Q: A tyrosine on a target loop marks one edge of this site, beside a largely hydrophobic helix face. The target is the reverse transcriptase/retrotransposon-derived protein RNase H-like domain-containing protein of Austropuccinia psidii MF-1, and the binder is a 92-residue minibinder.

Target: MTVDRVKAFDSLTEALTTAPLLLMPDFKLPFKLYIEASGDGLGAALHQAQIINDKSVEGPICFISRQIKPTEAIYGASQMACLCLVWALEKLNYFLEGCVFEVITDCTAVK

Starting binder: PERLELTPEEIAERAEAAKKEAGEKVGAIVALIYEILQRAARNPRLAEVYYEVARLLIEAAREETGGEYELPEDLLREYELLREEVERLRRQ

Predicted starting complex, target first:
């Protein structure tokens, strides 16, 4: 594989993952942490509302995901949401440590 | 003040005991509660979030057993310490 083919592949991947909606974090502003858990996996998206051109614009900072472990498959929906939150806090500690943030999930028990 | 410091093996022992007493799902929930309480002790800046998650999981374990299962005393003691810390911070 030549450097040109690798570079072209990386450019396409970057375009798919860095769409105009991805924002640079502003650690002086609150974060929004979206979590979603399913029987197969855990997912989280870190968002932030920022003032851009005098308008509040919410966009993603990053996305994380992982598959659940076999030992985790017995959790119910609310326990799976709790697992997801704890995992996301560990993975995104760099962003969330010492910052104000809001957790957003469709599991009303986690709110 | 005493803080909970359990090895992964010690957590597994407590989870296995809970599993035998109240079922595999409760055992898994208990293991997760211990992990959360230890993380809260190590990261006080996230204490409120860890407290709320621990509270939800404790409620889930009680609901799963209809209130018949008694959570381990060291778990409840550490949970109470965390609750008091969160309440103190909120009163400031």
């Amino acid at each position: 594989m030549t450097v040109d083919r690798v570079k072209a592949f990386d450019s396409l991947t970057e375009a798919l993952t860095t769409a105009p909606l991805l924002l640079m974090p502003d650690f002086k502003l609150p974060f929004k942490l979206y979590i979603e858990a399913s029987g197969d996996g855990l997912g989280a998206a870190l968002h932030q509302a920022q003032i851009i051109n005098d308008k509040s614009v919410e966009g993603p900072i990053c996305f994380i995901s992982r598959q659940i472990k076999p030992t985790e498959a017995i959790y119910g929906a609310s326990q799976m949401a709790c697992l997801c939150l704890v995992w996301a806090l560990e993975k995104l500690n760099y962003f969330l440590e010492g910052c104000v943030f809001e957790v957003i999930t469709d599991c009303t028990a986690v709110k | 003040p005493e803080r909970l410091e359990l090895t992964p093996e010690e957590i597994a022992e407590r989870a296995e005991a809970a599993k035998k007493e109240a079922g595999e799902k409760v055992g898994a929930i208990v293991a997760l509660i211990y992990e959360i309480l230890q993380r809260a002790a190590r990261n006080p800046r996230l204490a409120e979030v860890y407290y709320e998650v621990a509270r939800l999981l404790i409620e889930a374990a009680r609901e799963e057993t209809g209130g018949e299962y008694e959570l381990p005393e060291d778990l409840l003691r550490e949970y109470e310490l965390l609750r008091e810390e969160v309440e103190r911070l909120r009163r400031q």

How are the variants compared?

A: Each round edits the reference, meaning the best design so far, and is ranked against it. All structures and outcomes are model predictions, untested by experiment.

Q: What does Arg45Pro do, in the loop between binder helices 2 and 3?

A: It is predicted to be neutral, so the reference stays. Arginine rests against target Gly98 and proline against neighbouring Glu97, apparently an even trade.

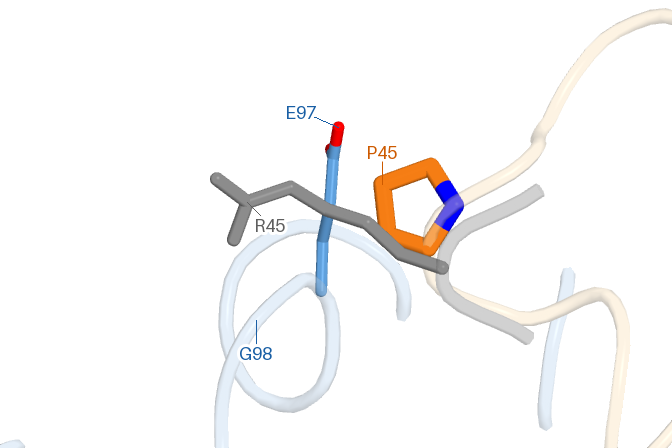
Arg45Pro near target Glu97 and Gly98, with the old side chain gray, the new one orange and target residues blue. Only one of the repeated predictions is pictured each time, with dashes for its possible hydrogen bonds; some don't hold up in repeat predictions, and the text doesn't count them.

Q: And Val49Phe, on helix 3?

A: It underperforms in silico and is dropped. Valine sits against target Leu89 and Phe101, whereas the variant cannot be placed reliably. The ring may be too bulky for that patch.

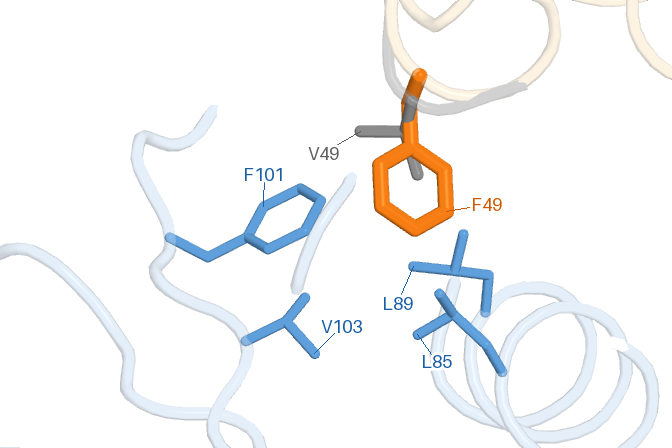
Val49Phe with target Leu85, Leu89, Phe101 and Val103.

Q: How about Arg39Lys + Arg45His?

A: The pair is predicted to improve binding and becomes the reference. On helix 2, lysine keeps arginine's contact with target Val86 and its salt bridge to Glu90. Histidine shifts the loop contact from target Gly98 to Glu97. Such similar contacts do not explain the gain, and neither edit can be credited alone.

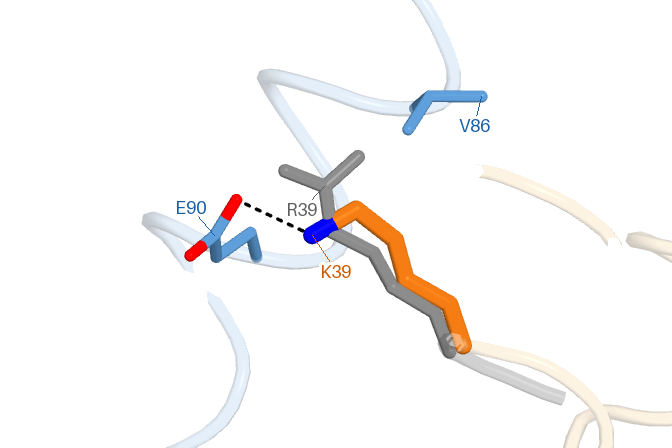
Arg39Lys beside target Val86 and Glu90.

Q: What happens with Ala60Asp, on helix 3?

A: This edit is predicted to be beneficial and is carried forward. Alanine only grazes target Gln79, while aspartate hydrogen-bonds to both Ser78 and Gln79. Its carboxylate probably gives these polar residues a partner that a methyl group cannot. Binder His45 also gains a hydrogen bond to target Asn93.

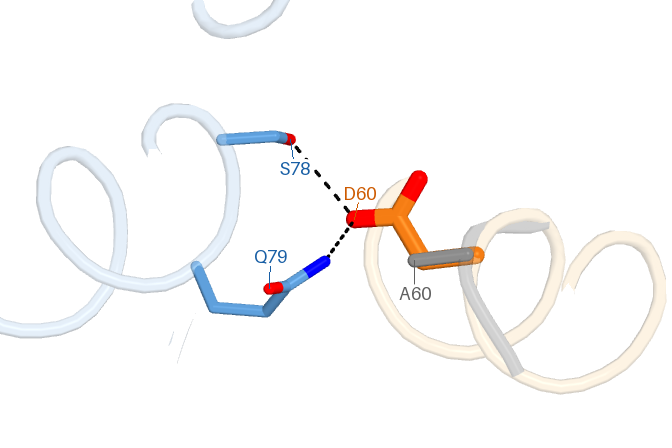
Ala60Asp with target Ser78 and Gln79.

Q: And Asn43Arg + Val49Leu + Leu56Thr?

A: Together they outperform the reference in silico and replace it. In the binder loop, Asn43 has no stable partner, but arginine reaches target Glu90 for a salt bridge and Asn93 for a hydrogen bond. Leucine adds target Leu85 to valine's contacts, and threonine, on helix 3, lies against target Cys82 instead of Ala109 and Val110. Binder His45 loses its contacts, and binder Tyr50 leaves target Leu89. The new polar links and fuller packing plausibly outweigh those losses, though each edit's share is unknown.

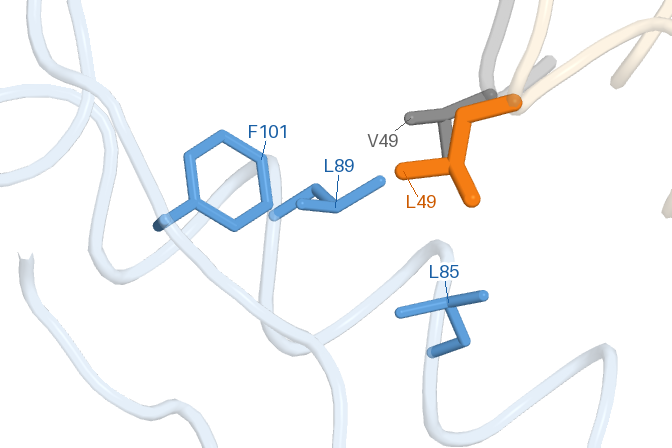
Val49Leu among target Leu85, Leu89 and Phe101.

Q: What of Ile36Leu + Leu57Val, on helices 2 and 3?

A: They are predicted to be very harmful, and neither is kept. Either residue at binder position 36 meets target Val86, but the shorter valine at 57 retains only target Cys82 and loses Gln79. The salt bridge from binder Arg43 also goes. Either edit could be responsible.

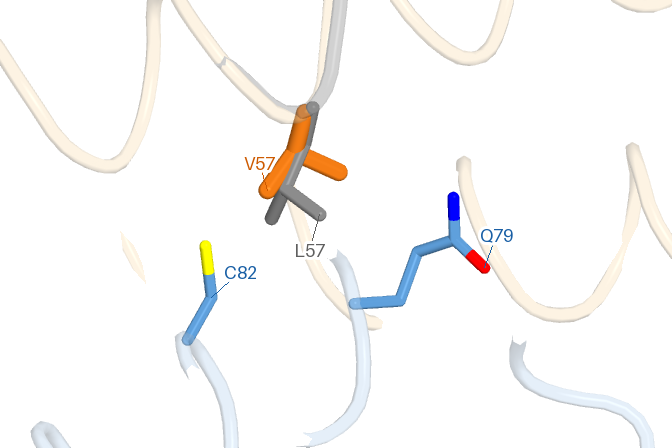
Leu57Val near target Gln79 and Cys82.

Q: How does Lys39Leu + Arg43Asn + Asp60Ser fare?

A: It underperforms badly in silico and is set aside. Leucine hardly reaches target Val86 and Glu90, asparagine gives up arginine's bonds to target Glu90 and Asn93, and serine holds target Gln79 but not Ser78. Removing both positive charges beside the glutamate probably contributes.

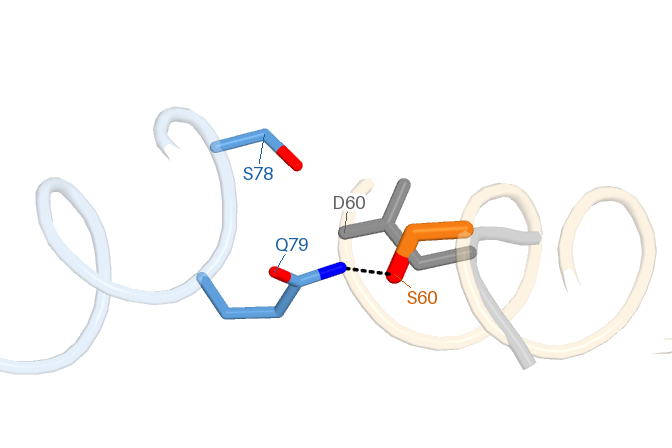
Asp60Ser with target Ser78 and Gln79.

Q: And Lys25Phe + Leu32Tyr, both on helix 2?

A: The pair is predicted to impair binding severely, so the reference stands. Phenylalanine keeps lysine's contact with target Ile74 and adds Gln79, while tyrosine trades target Tyr75 for Leu83. Binder Ala28 loses its packing and backbone hydrogen bond with target Tyr75, and binder Arg43 its salt bridge. The larger rings may push helix 2 off the target loop.

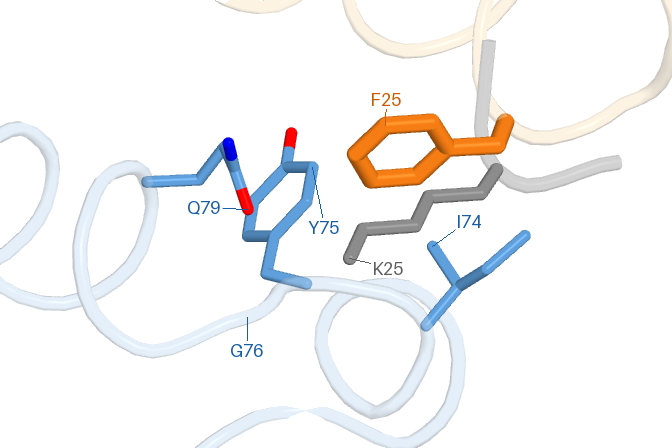
Lys25Phe with target Ile74, Tyr75, Gly76 and Gln79.

Q: What about Ile29Pro + Leu49Phe?

A: This is predicted to be strongly deleterious and is discarded. Proline still touches target Gln79, but lacks the backbone hydrogen that helps hold a helix together, so it may distort helix 2. Phenylalanine keeps target Leu89 while losing Leu85 and Phe101, again suggesting a poor fit. Hydrogen bonds to target Asn93 and Gln79 vanish too.

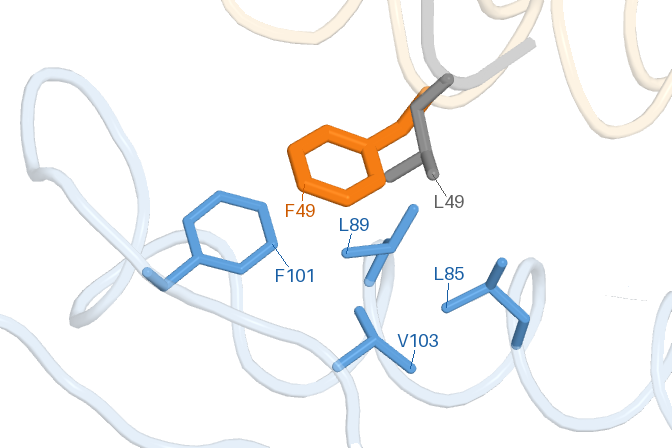
Leu49Phe among target Leu85, Leu89, Phe101 and Val103.

Q: What does Leu32Met do?

A: It is predicted to be harmless, with no gain, so leucine stays. Both side chains lean on target Tyr75. Binder Ala28 loses its hydrogen bond and binder Arg43 its salt bridge, which cautions against blaming other outcomes on those losses alone.

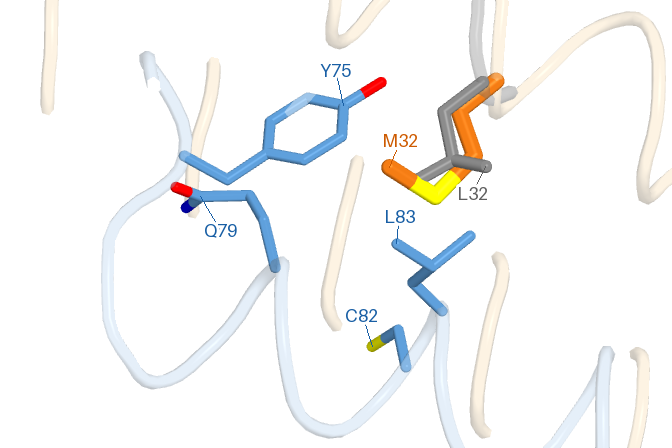
Leu32Met with target Tyr75, Gln79, Cys82 and Leu83.

Q: And Lys25Pro + Ile29Val + Val53Ile?

A: In silico the set underperforms by a wide margin and is dropped. Proline nearly loses target Ile74, valine keeps target Gln79, and binder Arg43 loses its salt bridge. On helix 3, isoleucine extends from target Cys82 to Leu85 and Val86. That could be crowding, or useful packing outweighed by a proline in helix 2.

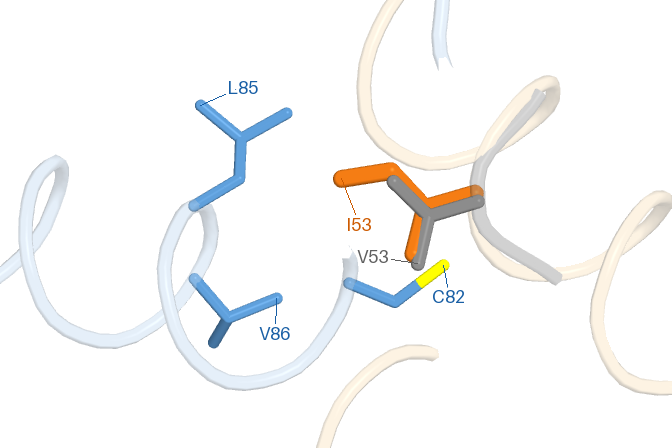
Val53Ile beside target Cys82, Leu85 and Val86.

Q: How does Leu32Ile compare?

A: It is predicted to be very harmful, so leucine remains. Both touch target Tyr75, and the contacts do not explain the drop. Since methionine is tolerated, this spot may disfavor branching next to the backbone.

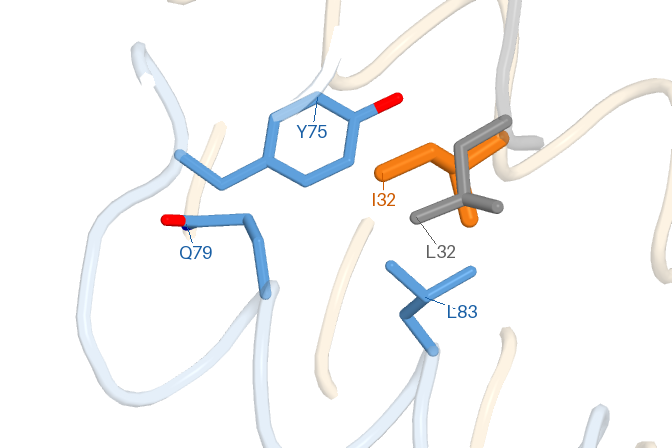
Leu32Ile with target Tyr75, Gln79 and Leu83.

Q: What comes of Lys25Thr + Ala28Ile + Leu46Tyr?

A: The combination is predicted to impair binding and is not kept. On helix 2, threonine lets go of target Ile74, while isoleucine touches Ile74 and Tyr75 without alanine's backbone hydrogen bond. In the binder loop, tyrosine keeps target Phe101, adds Leu89 and Leu96, and hydrogen-bonds to Asn93. A broader contact surface need not mean a better fit.

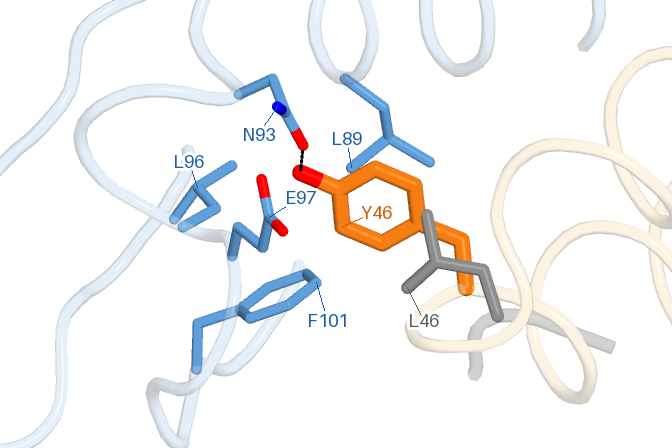
Leu46Tyr with target Leu89, Asn93, Leu96, Glu97 and Phe101.

Q: And Ala28Met + Leu32Ile + Asp60Ser?

A: These are predicted to be highly deleterious, leaving the reference unchanged. The original residues engage target Tyr75, Ser78 and Gln79, but the variant has no dependable placement from which to read contacts. Leu32Ile, costly by itself, may be explanation enough.

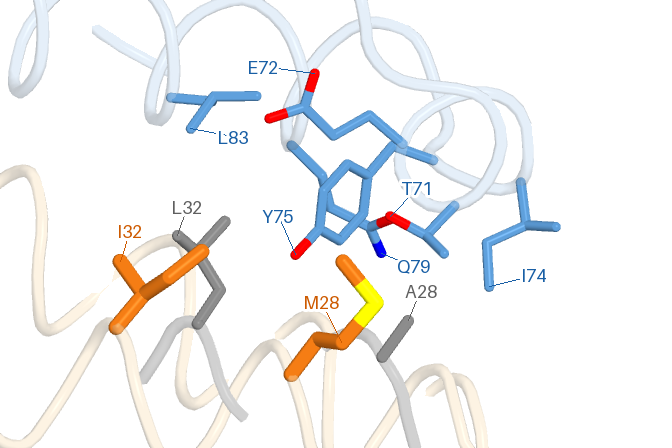
Ala28Met + Leu32Ile near target Ile74, Tyr75, Gln79 and Leu83.

Q: What about Arg43Tyr + Asp60Ser?

A: The pair underperforms in silico and is set aside. Uncharged tyrosine only brushes target Glu90 and Asn93, where arginine bonds to both, and serine again misses target Ser78. Binder Lys39 also slips off target Glu90. Poorer polar pairing at both spots is a likely cause.

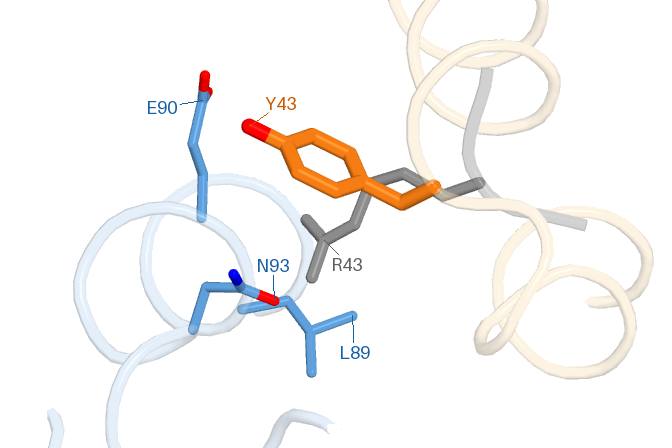
Arg43Tyr beside target Leu89, Glu90 and Asn93.

Q: How does Ile36Thr fare?

A: It is predicted to be helpful and gives the new reference. Isoleucine presses on target Val86, which threonine scarcely meets. Meanwhile binder Arg43 gains packing against target Asn93, and binder Tyr50 returns to target Leu89. The smaller side chain may let its neighbours settle closer.

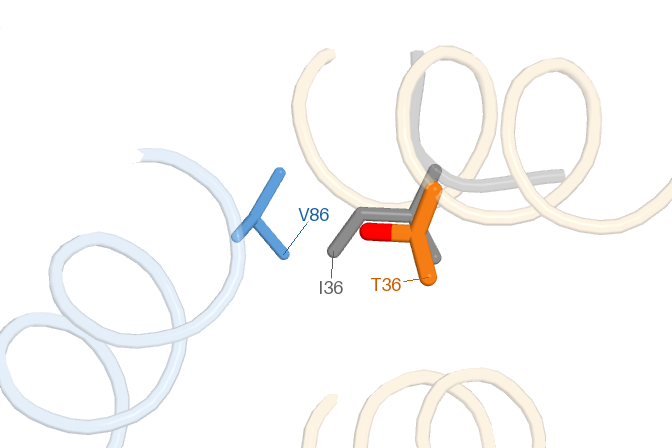
Ile36Thr with target Val86.

Q: And Thr36Leu?

A: Leucine is predicted to impair binding greatly, so threonine stays. Neither makes much contact with target Val86. Binder Leu49 gains target Leu85, but binder Tyr50 loses target Leu89. Leucine's shape may shift how the helices sit, though the contacts hardly account for so large an effect.

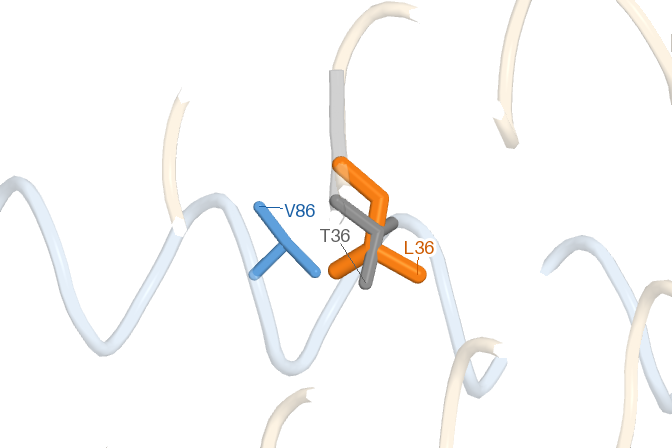
Thr36Leu with target Val86.

Q: Which design ranks highest overall?

A: The one carrying Ile36Thr + Arg39Lys + Asn43Arg + Arg45His + Val49Leu + Leu56Thr + Ala60Asp. It far outperforms the start in silico, and its interface is predicted with confidence.

Its sequence: PERLELTPEEIAERAEAAKKEAGEKVGAIVALIYETLQKAARRPHLAELYYEVARTLIEDAREETGGEYELPEDLLREYELLREEVERLRRQ

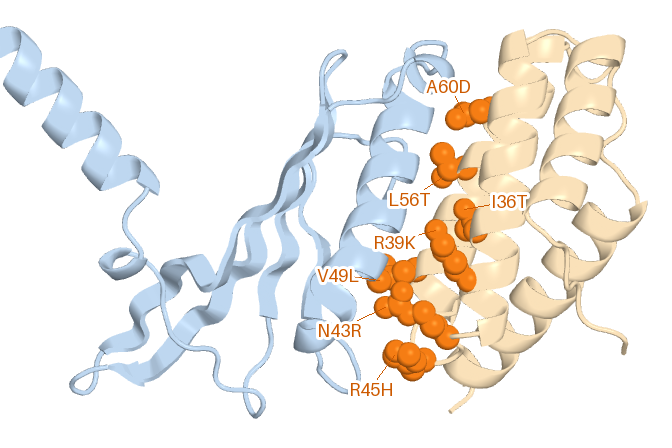
The final complex, with the target pale blue, the binder pale orange and side chains that differ from the start as orange spheres.

Q: What does this target want from a binder?

A: The predictions favor a hydrophobic centre with polar partners at both ends. In the centre, binder Leu46, Leu49, Tyr50, Val53 and Leu57 cover target Cys82, Leu85, Val86, Leu89, Phe101 and Val103, while binder Thr56 hydrogen-bonds to the backbone of target Ala109. At one end, binder Asp60 pairs with target Ser78 and Gln79. At the other, positively charged binder Lys39 and Arg43 meet target Glu90, with the arginine also reaching Asn93. Against target Tyr75, they favor a small alanine at binder position 28 and leucine or methionine at 32, with a compact threonine further along at 36. Of the retained edits, only Ala60Asp and Ile36Thr show a benefit in isolation.

In the binder, the predictions argue against phenylalanine at 49, isoleucine at 32 and leucine at 36. With less certainty, because those edits come in groups, they also disfavor prolines in helix 2, added bulk facing the target's tyrosine loop, and removing the charges at 39, 43 and 60.